A minibinder against a cyanobacterial putative glycosyl transferase

The binder covered a helical surface near the C-terminus of a putative glycosyl transferase from Cyanobacteriota, a patch of aromatic and aliphatic side chains bordered by arginines. All structures and outcomes described here came from model predictions, and none from experiment.

Target sequence: MPKVSIIIPAYNAMTYLPETLESVLRQTFTDFEVLIVNDGSSDPILKWASEIVDPRVKLISQENQGVSAARNTGIAHTQGEYIAFLDADDLWESTKLEKQVLCLEENPAIGFVHTWIVLIDEQGKSLGRVISSHAEGNAWKQVVEHNPIQTSTVLVRRCCLETVGVFDQNLRSAEDWELWVRIASVYLLAVVKEPLVFYRLHSHNTTKNWRLIEQGLSPVIEKVFQSIPPEAQYLKHRCYGHSNIYIAWQALQSDDKDCKWTRHFLTSAVKYYPQLRYSRQYIRLTLAIAIMEWFGPFGFSRVMAFIYTMRRHVFSI

Starting binder, 66 residues: MEKTREERREEIKEFGRRYASRYPGFKEEYLDEAFEVVEELGITDNEEMAKLLLRIIIAYAYLSQD

Modelled complex:
């Protein structure tokens, strides 16, 4: 029985999926199984999978039911003591599993370990931005207020999912955050403080993604806060504030050229959580809006490219 | 007398150096690249707009450092 089960949900993912799988096969920790869950794709995933010779890699197919259903199918069809999730467009640094397994082996009280990410473009080139998180230990309130954890970073004990349950398939957005809240309410978290996951940005699809996220925002937040104790209910307004900033950035980076939606979400964020006005994230977004409005999409693109170049130099050294 | 193109460029560069000096640790090589962005956008004939963009770039870069 393998130590780690790696679950890769796939829906029309053949653009990146072969590279994603290769990053798994290059891991220094080798005691794993990989289950690719084909969620009703129309691309040539079946032909591609039939050519894979590594016995650790398997594919199963289902009718399209969404990413939560695909991940839950993966959980049910694997047997590893630890479960890892990997989106079909992200990459793992070769030591990710080794470091995270060691972390869980050293402390049985930790149910869940994540790690930092670095952003990459569609070609896999670093954008020079590391997204770090310090959500560790008894991190429940941190996770409730703002989702600090990307799905592709996670290694979790199977028994934690047996205790708190799996993904909620009825959620249209933020289904990972809702599960992380349930885990953090029962178990200690750990983080490997290195960027061991390469998170890919997809500029061509961001318009559709931010509208979907916005549509699912209230349902998922309200569900999460149904089980939050009364003394922590104040976090709901902060959660709405942070979520609106996130959606604003998604709109600005996609197709909101006149910043109409971006400004709407920025205004909503401050209405929910007024202290955001003094945050770095608010100030940066305000500056980004000014760049877009005064210098247009080309000026915005050039400034963002400069910022990414600056960050890449800092990360590389 | 009206300034030459090269005189405007030098004033914008000098403005950038003075403004960036307010931000400890801001590397001079980033300032040179920021000037290139301003030039690529074709706004150096509008000295006030060029300085505004340069100020915004430097501030954004500073807020993005860790």
């Amino acid at each position: 029985m393998p130590k780690v089960s790696i679950i890769i949900p796939a829906y029309n993912a053949m653009t990146y999926l072969p590279e994603t799988l290769e990053s798994v096969l290059r891991q220094t920790f080798t005691d794993f199984e990989v289950l690719i869950v084909n969620d009703g794709s129309s691309d040539p995933i079946l032909k591609w999978a039939s050519e894979i010779v590594d016995p650790r890699v398997k594919l199963i197919s289902q009718e399209n039911q969404g990413v939560s259903a695909a991940r839950n199918t993966g959980i049910a069809h694997t047997q590893g003591e630890y479960i890892a999730f990997l989106d079909a467009d992200d990459l793992w640094e070769s030591t990710k599993l080794e470091k995270q397994v060691l972390c869980l082996e050293e402390n049985p009280a930790i149910g869940f370990v994540h790690t930092w990410i670095v952003l990459i473009d569609e070609q896999g080139k670093s954008l020079g931005r590391v997204i770090s998180s310090h959500a560790e230990g008894n991190a429940w309130k941190q996770v409730v207020e703002h989702n600090p954890i990307q799905t592709s970073t996670v290694l979790v004990r199977r028994c934690c999912l047996e205790t708190v349950g799996v993904f909620d398939q009825n959620l249209r957005s933020a289904e990972d955050w809702e599960l992380w809240v349930r885990i953090a309410s029962v178990y200690l978290l750990a983080v490997v403080k290195e960027p061991l996951v390469f998170y890919r940005l997809h500029s061509h699809n961001t318009t559709k993604n931010w509208r979907l996220i916005e549509q699912g925002l209230s349902p998922v937040i309200e569900k999460v806060f149904q089980s939050i104790p009364p003394e922590a209910q104040y976090l709901k307004h902060r959660c709405y504030g942070h979520s609106n900033i996130y959606i604003a950035w998604q709109a600005l980076q996609s197709d909101d050229k006149d910043c109409k939606w971006t400004r709407h979400f920025l205004t909503s964020a401050v209405k929910y959580y007024p202290q955001l006005r003094y945050s770095r994230q608010y100030i940066r977004l305000t500056l980004a809006i000014a760049i877009m409005e005064w210098f247009g999409p080309f000026g915005f693109s050039r400034v963002m490219a400069f910022i990414y170049t600056m960050r890449r130099h800092v990360f590389s050294i | 007398m009206e300034k030459t193109r090269e005189e405007r460029r030098e004033e914008i560069k000098e403005f950038g150096r003075r403004y960036a000096s307010r931000y400890p640790g801001f590397k001079e090589e980033y300032l040179d690249e920021a000037f290139e962005v301003v030039e690529e956008l074709g706004i150096t004939d509008n000295e006030e707009m060029a300085k505004l963009l340069l100020r915004i770039i430097i501030a954004y870069a500073y807020l993005s450092q860790d």

At the start, the binder's second helix laid Glu33, Ala34 and Val37 against the target's Phe306, while its Glu40 paired with the target's Arg302. Its third helix ran along the hydrophobic patch, from the target's Trp294 and Phe295 to Arg280 and Arg284. A script chose each substitution and applied it to the working design, meaning the best binder so far.

The binder bearing Y62L was predicted to stick to the target about as well as the starting design. Tyr62, in the third helix, only grazed the target's Arg280, and leucine did the same. With so little contact, exchanging hydrophobic side chains apparently mattered little, and tyrosine stayed.

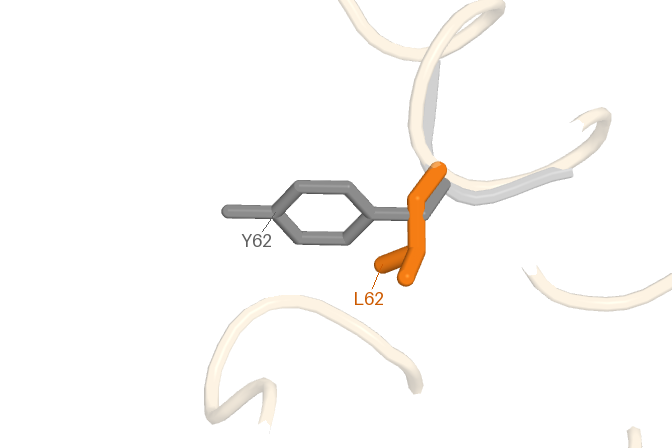
Y62L, with the old side chain in gray and the new in orange; target residues, blue in the close-ups, are too distant to appear here. In every panel, a dashed line is a polar contact in that particular model; the discussion ignores those that don't recur across predictions.

Introducing E40R gave no real shift in predicted binding. The salt bridge from the second helix to the target's Arg302 gave way to an arginine resting against that like charge. Elsewhere, the binder's Leu41 reached Arg302 and Tyr62 gained a backbone hydrogen bond to Arg280. Either these compensated or the bridge was worth little. Glu40 was retained.

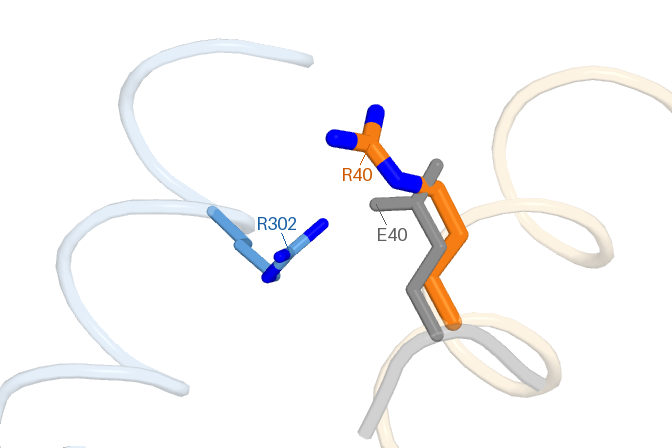
E40R beside the target's Arg302.

Carrying L53F, the binder formed a modelled interaction that roughly matched that of the working design. Leu53, in the third helix, lay against the target's Phe295, and the larger phenylalanine also reached Ile291. The binder picked up contacts with Val303 and Phe306, but its Leu63 lost a backbone hydrogen bond to Arg284. The ring seemed to fit without net benefit and was not kept.

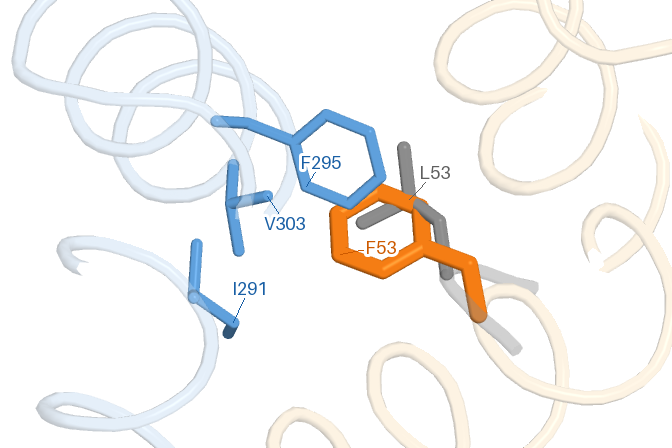
L53F with the target's Ile291, Phe295 and Val303.

Predicted affinity after Y30N stood above that of the working design. Tyrosine and the smaller, polar asparagine both touched the target's Met310 from the second helix, so the contacts did not explain the gain. This mutant became the working design.

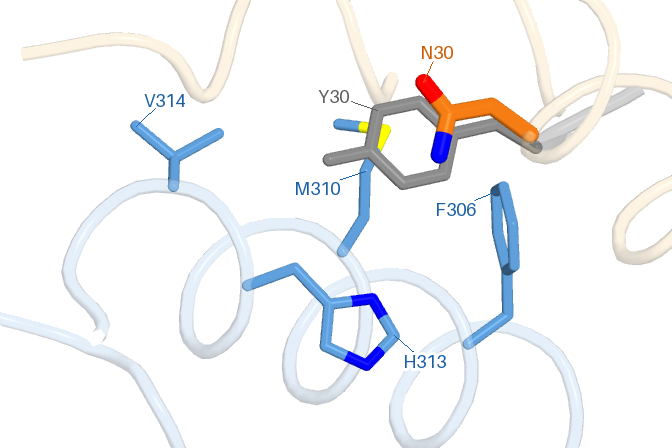
Y30N near the target's Phe306, Met310, His313 and Val314.

Y60Q was likely a setback for binding, according to the prediction. From the third helix, Tyr60 had nestled among the target's Trp249, Leu287, Met304, Ile307 and Arg284. With glutamine, the binder could not be placed reliably, so its new contacts were unknown. A flexible, polar side chain was presumably a poor replacement for a ring in this largely hydrophobic pocket. Tyr60 stayed.

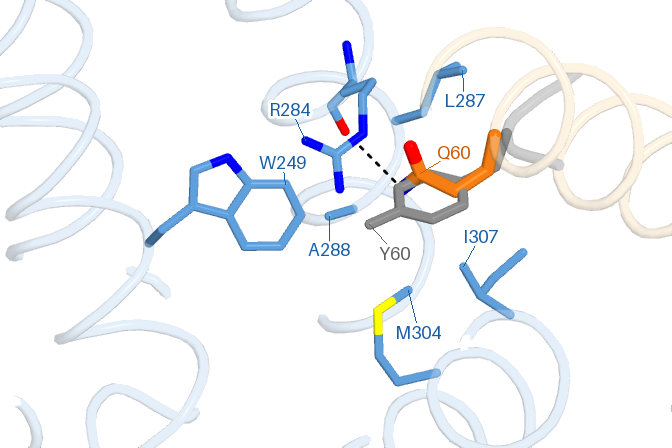
Y60Q among the target's Trp249, Arg284, Leu287, Ala288, Met304 and Ile307.

The binder bearing Y60V was expected to hold the target less well than the working design. Again no trustworthy binding arrangement emerged. Valine is hydrophobic but short, so the two mutants together suggested that the pocket needed the reach and broad face of a ring. This substitution was also dropped.

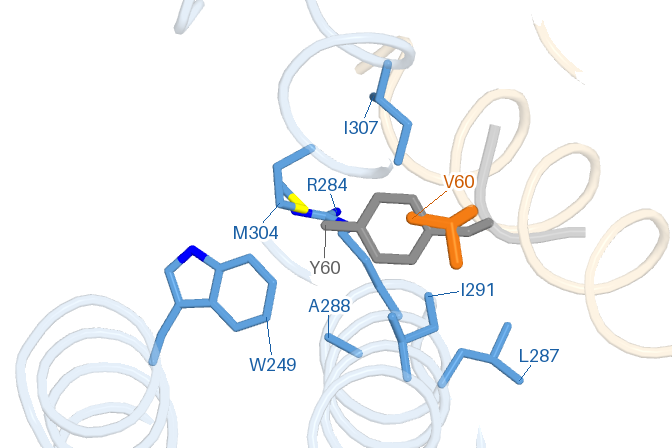
Y60V among the target's Trp249, Arg284, Leu287, Ala288, Ile291, Met304 and Ile307.

With L52F introduced, computed binding was essentially unchanged. Leu52, in the third helix, leaned on the target's Trp294. Phenylalanine kept that contact and added Phe295, while the binder's Met49 also met Trp294. Leucine apparently covered this aromatic spot well enough, and it remained.

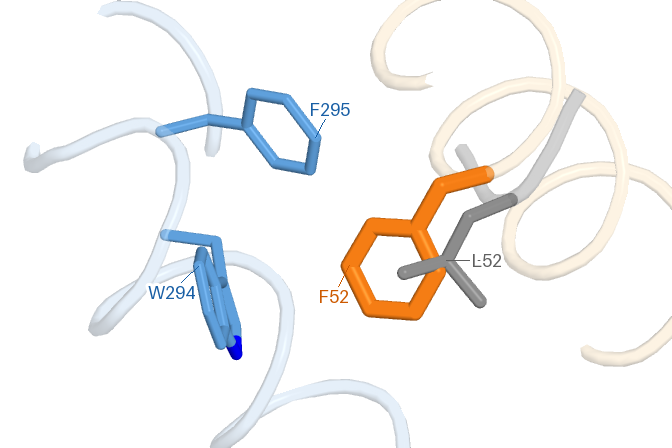
L52F against the target's Trp294 and Phe295.

Carrying S64T, the binder made a weaker predicted interaction than the working design did. Ser64, near the end of the third helix, had formed a backbone hydrogen bond with the target's Arg311. Threonine lost it and pressed against Arg284 and Ile307 instead. Its extra methyl group may have crowded the helix end, and serine was kept.

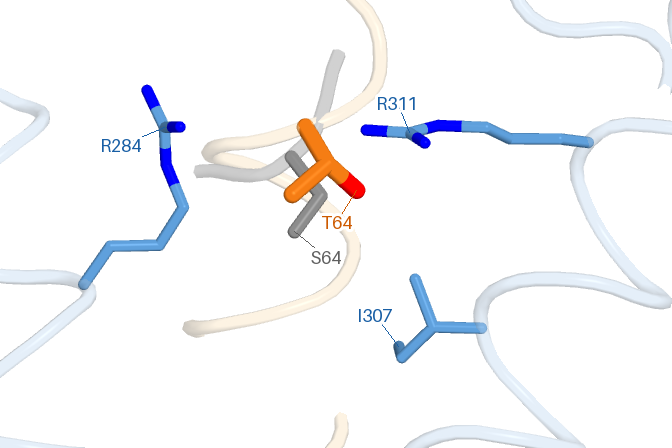
S64T with the target's Arg284, Ile307 and Arg311.

Modelled affinity after A34L rose above that of the working design. Both residues met the target's Phe306 from the second helix, but leucine offers more nonpolar surface and plausibly covered the ring better. The gain came even though the binder's Leu41 lost touch with Gly299, and Met49 with Phe295. Leu34 joined Asn30 in the working design.

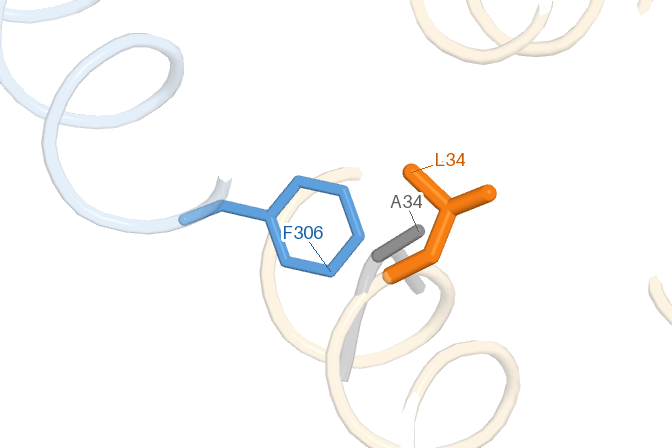
A34L against the target's Phe306.

S64K was predicted to be a major setback. The backbone hydrogen bond to the target's Arg311 disappeared, and lysine lay against Arg280 with a backbone hydrogen bond to Arg284. The binder's Leu41 regained Gly299, but Tyr60 came away from Trp249 and Tyr62 lost its bond to Arg280. As with threonine, a larger residue seemed to disturb this end of the helix, and a positive charge among arginines probably made matters worse. Ser64 stayed.

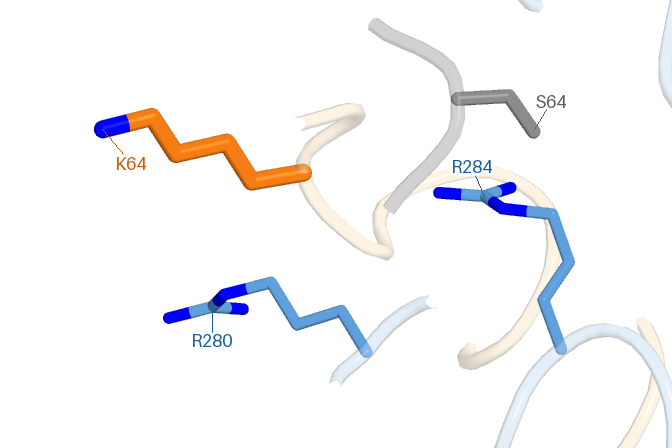
S64K near the target's Arg280 and Arg284, with the old binder laid onto the new pose.

The binder bearing M49Q was computed to stick better than the working design. Glutamine, in the third helix, rested on the target's Trp294 as methionine had, and the binder's Leu53 now reached that ring too. A polar side chain of similar length may have suited the edge of the patch while letting its neighbor settle closer. The substitution was carried forward.

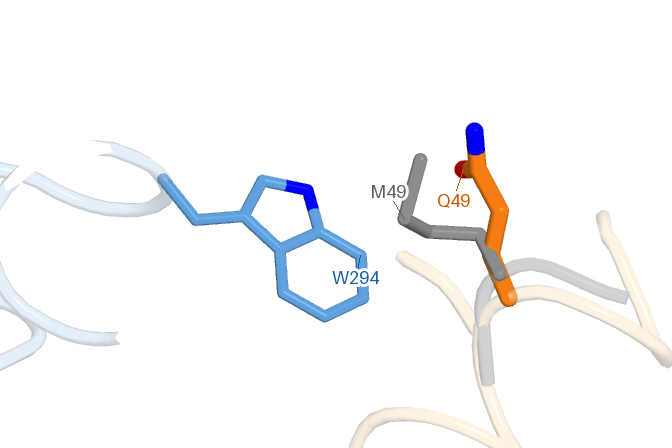
M49Q beside the target's Trp294.

Introducing E40D left predicted binding about where it was. The shorter aspartate preserved the salt bridge to the target's Arg302 but no longer lay along its side chain. Taken with E40R, this suggested that position 40 was tolerant of both length and charge. Glu40 again remained.

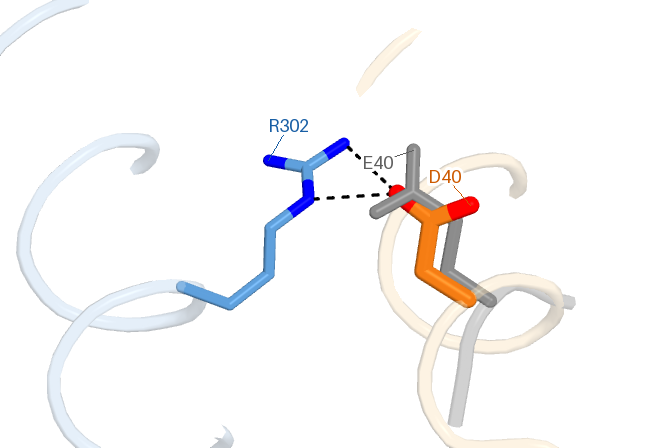
E40D beside the target's Arg302.

Carrying Y62Q, the binder formed a stronger modelled interaction than the working design did. The backbone hydrogen bond to the target's Arg280 persisted, and the contact changes lay elsewhere. In a binder loop, Tyr23 met the target's Met310 and Val314, and Gly25 gained a backbone hydrogen bond to His313, while the binder's Asn30 and Ala61 left Met310. Since leucine had been neutral in an earlier background, glutamine's polarity may have mattered more than removal of the ring, though the link to the loop was unclear. Gln62 entered the working design.

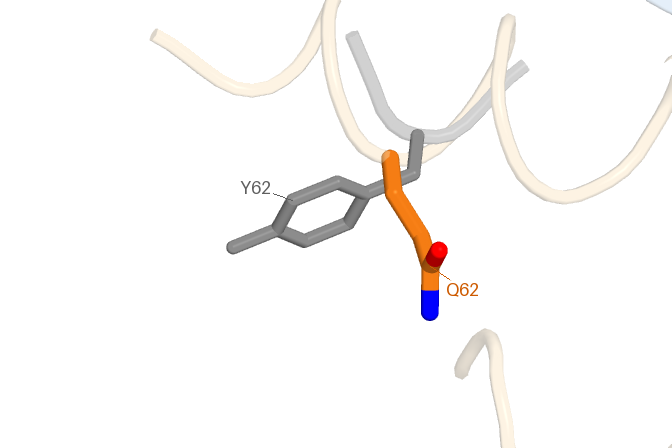
Y62Q, with no target residue close enough to be drawn.

Predicted affinity after Y23E fell below that of the working design. The loop tyrosine had covered the target's Met310 and Val314, whereas glutamate found no lasting partner. The binder's Gly25 and Glu29 also lost their hydrogen bonds to His313, and gains from Glu33 to Thr309 and Ser64 to Arg311 did not make up for it. The ring probably held the loop on a nonpolar spot ill suited to a charge. Tyr23 was kept.

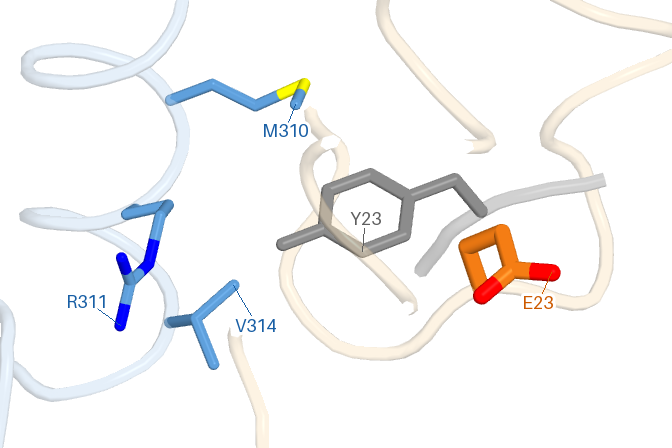
Y23E near the target's Met310, Arg311 and Val314.

The best design overall combined Y30N, A34L, M49Q and Y62Q. It was predicted to bind far better than the starting design, with a confidently modelled interface.

Final binder: MEKTREERREEIKEFGRRYASRYPGFKEENLDELFEVVEELGITDNEEQAKLLLRIIIAYAQLSQD

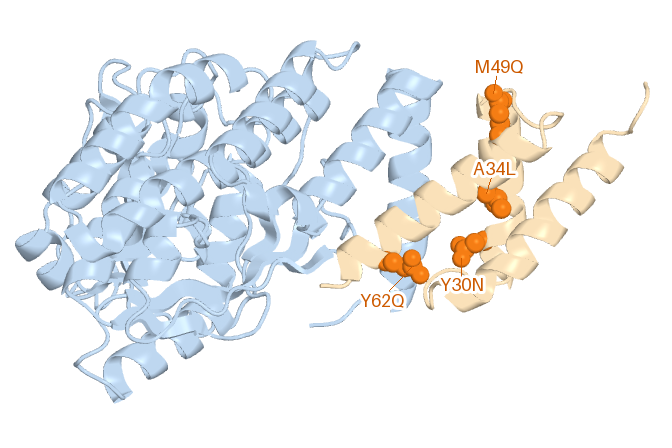
The final complex, with the target in pale blue, the binder in pale orange and the side chains that differ from the start as orange spheres.

For this target, the predictions favored a hydrophobic center with aromatic anchors: the binder's Tyr60 in the pocket lined by the target's Trp249, Leu287, Met304 and Ile307, and its Tyr23 over Met310 and Val314. Leucine was preferred to alanine at binder position 34, against the target's Phe306. The binder's Leu52 and Leu53 sufficed around Trp294 and Phe295, where larger rings added nothing, and its Ile56, Ile57 and Leu63 completed the hydrophobic face, though they were never varied.

Around that center, the predictions favored neutral polar amides at binder positions 30, 49 and 62 and a small serine at 64, while position 40 accepted either charge. They argued against a small or flexible polar replacement for Tyr60, an acid in place of Tyr23, and extra bulk at 64, above all a lysine among the target's arginines.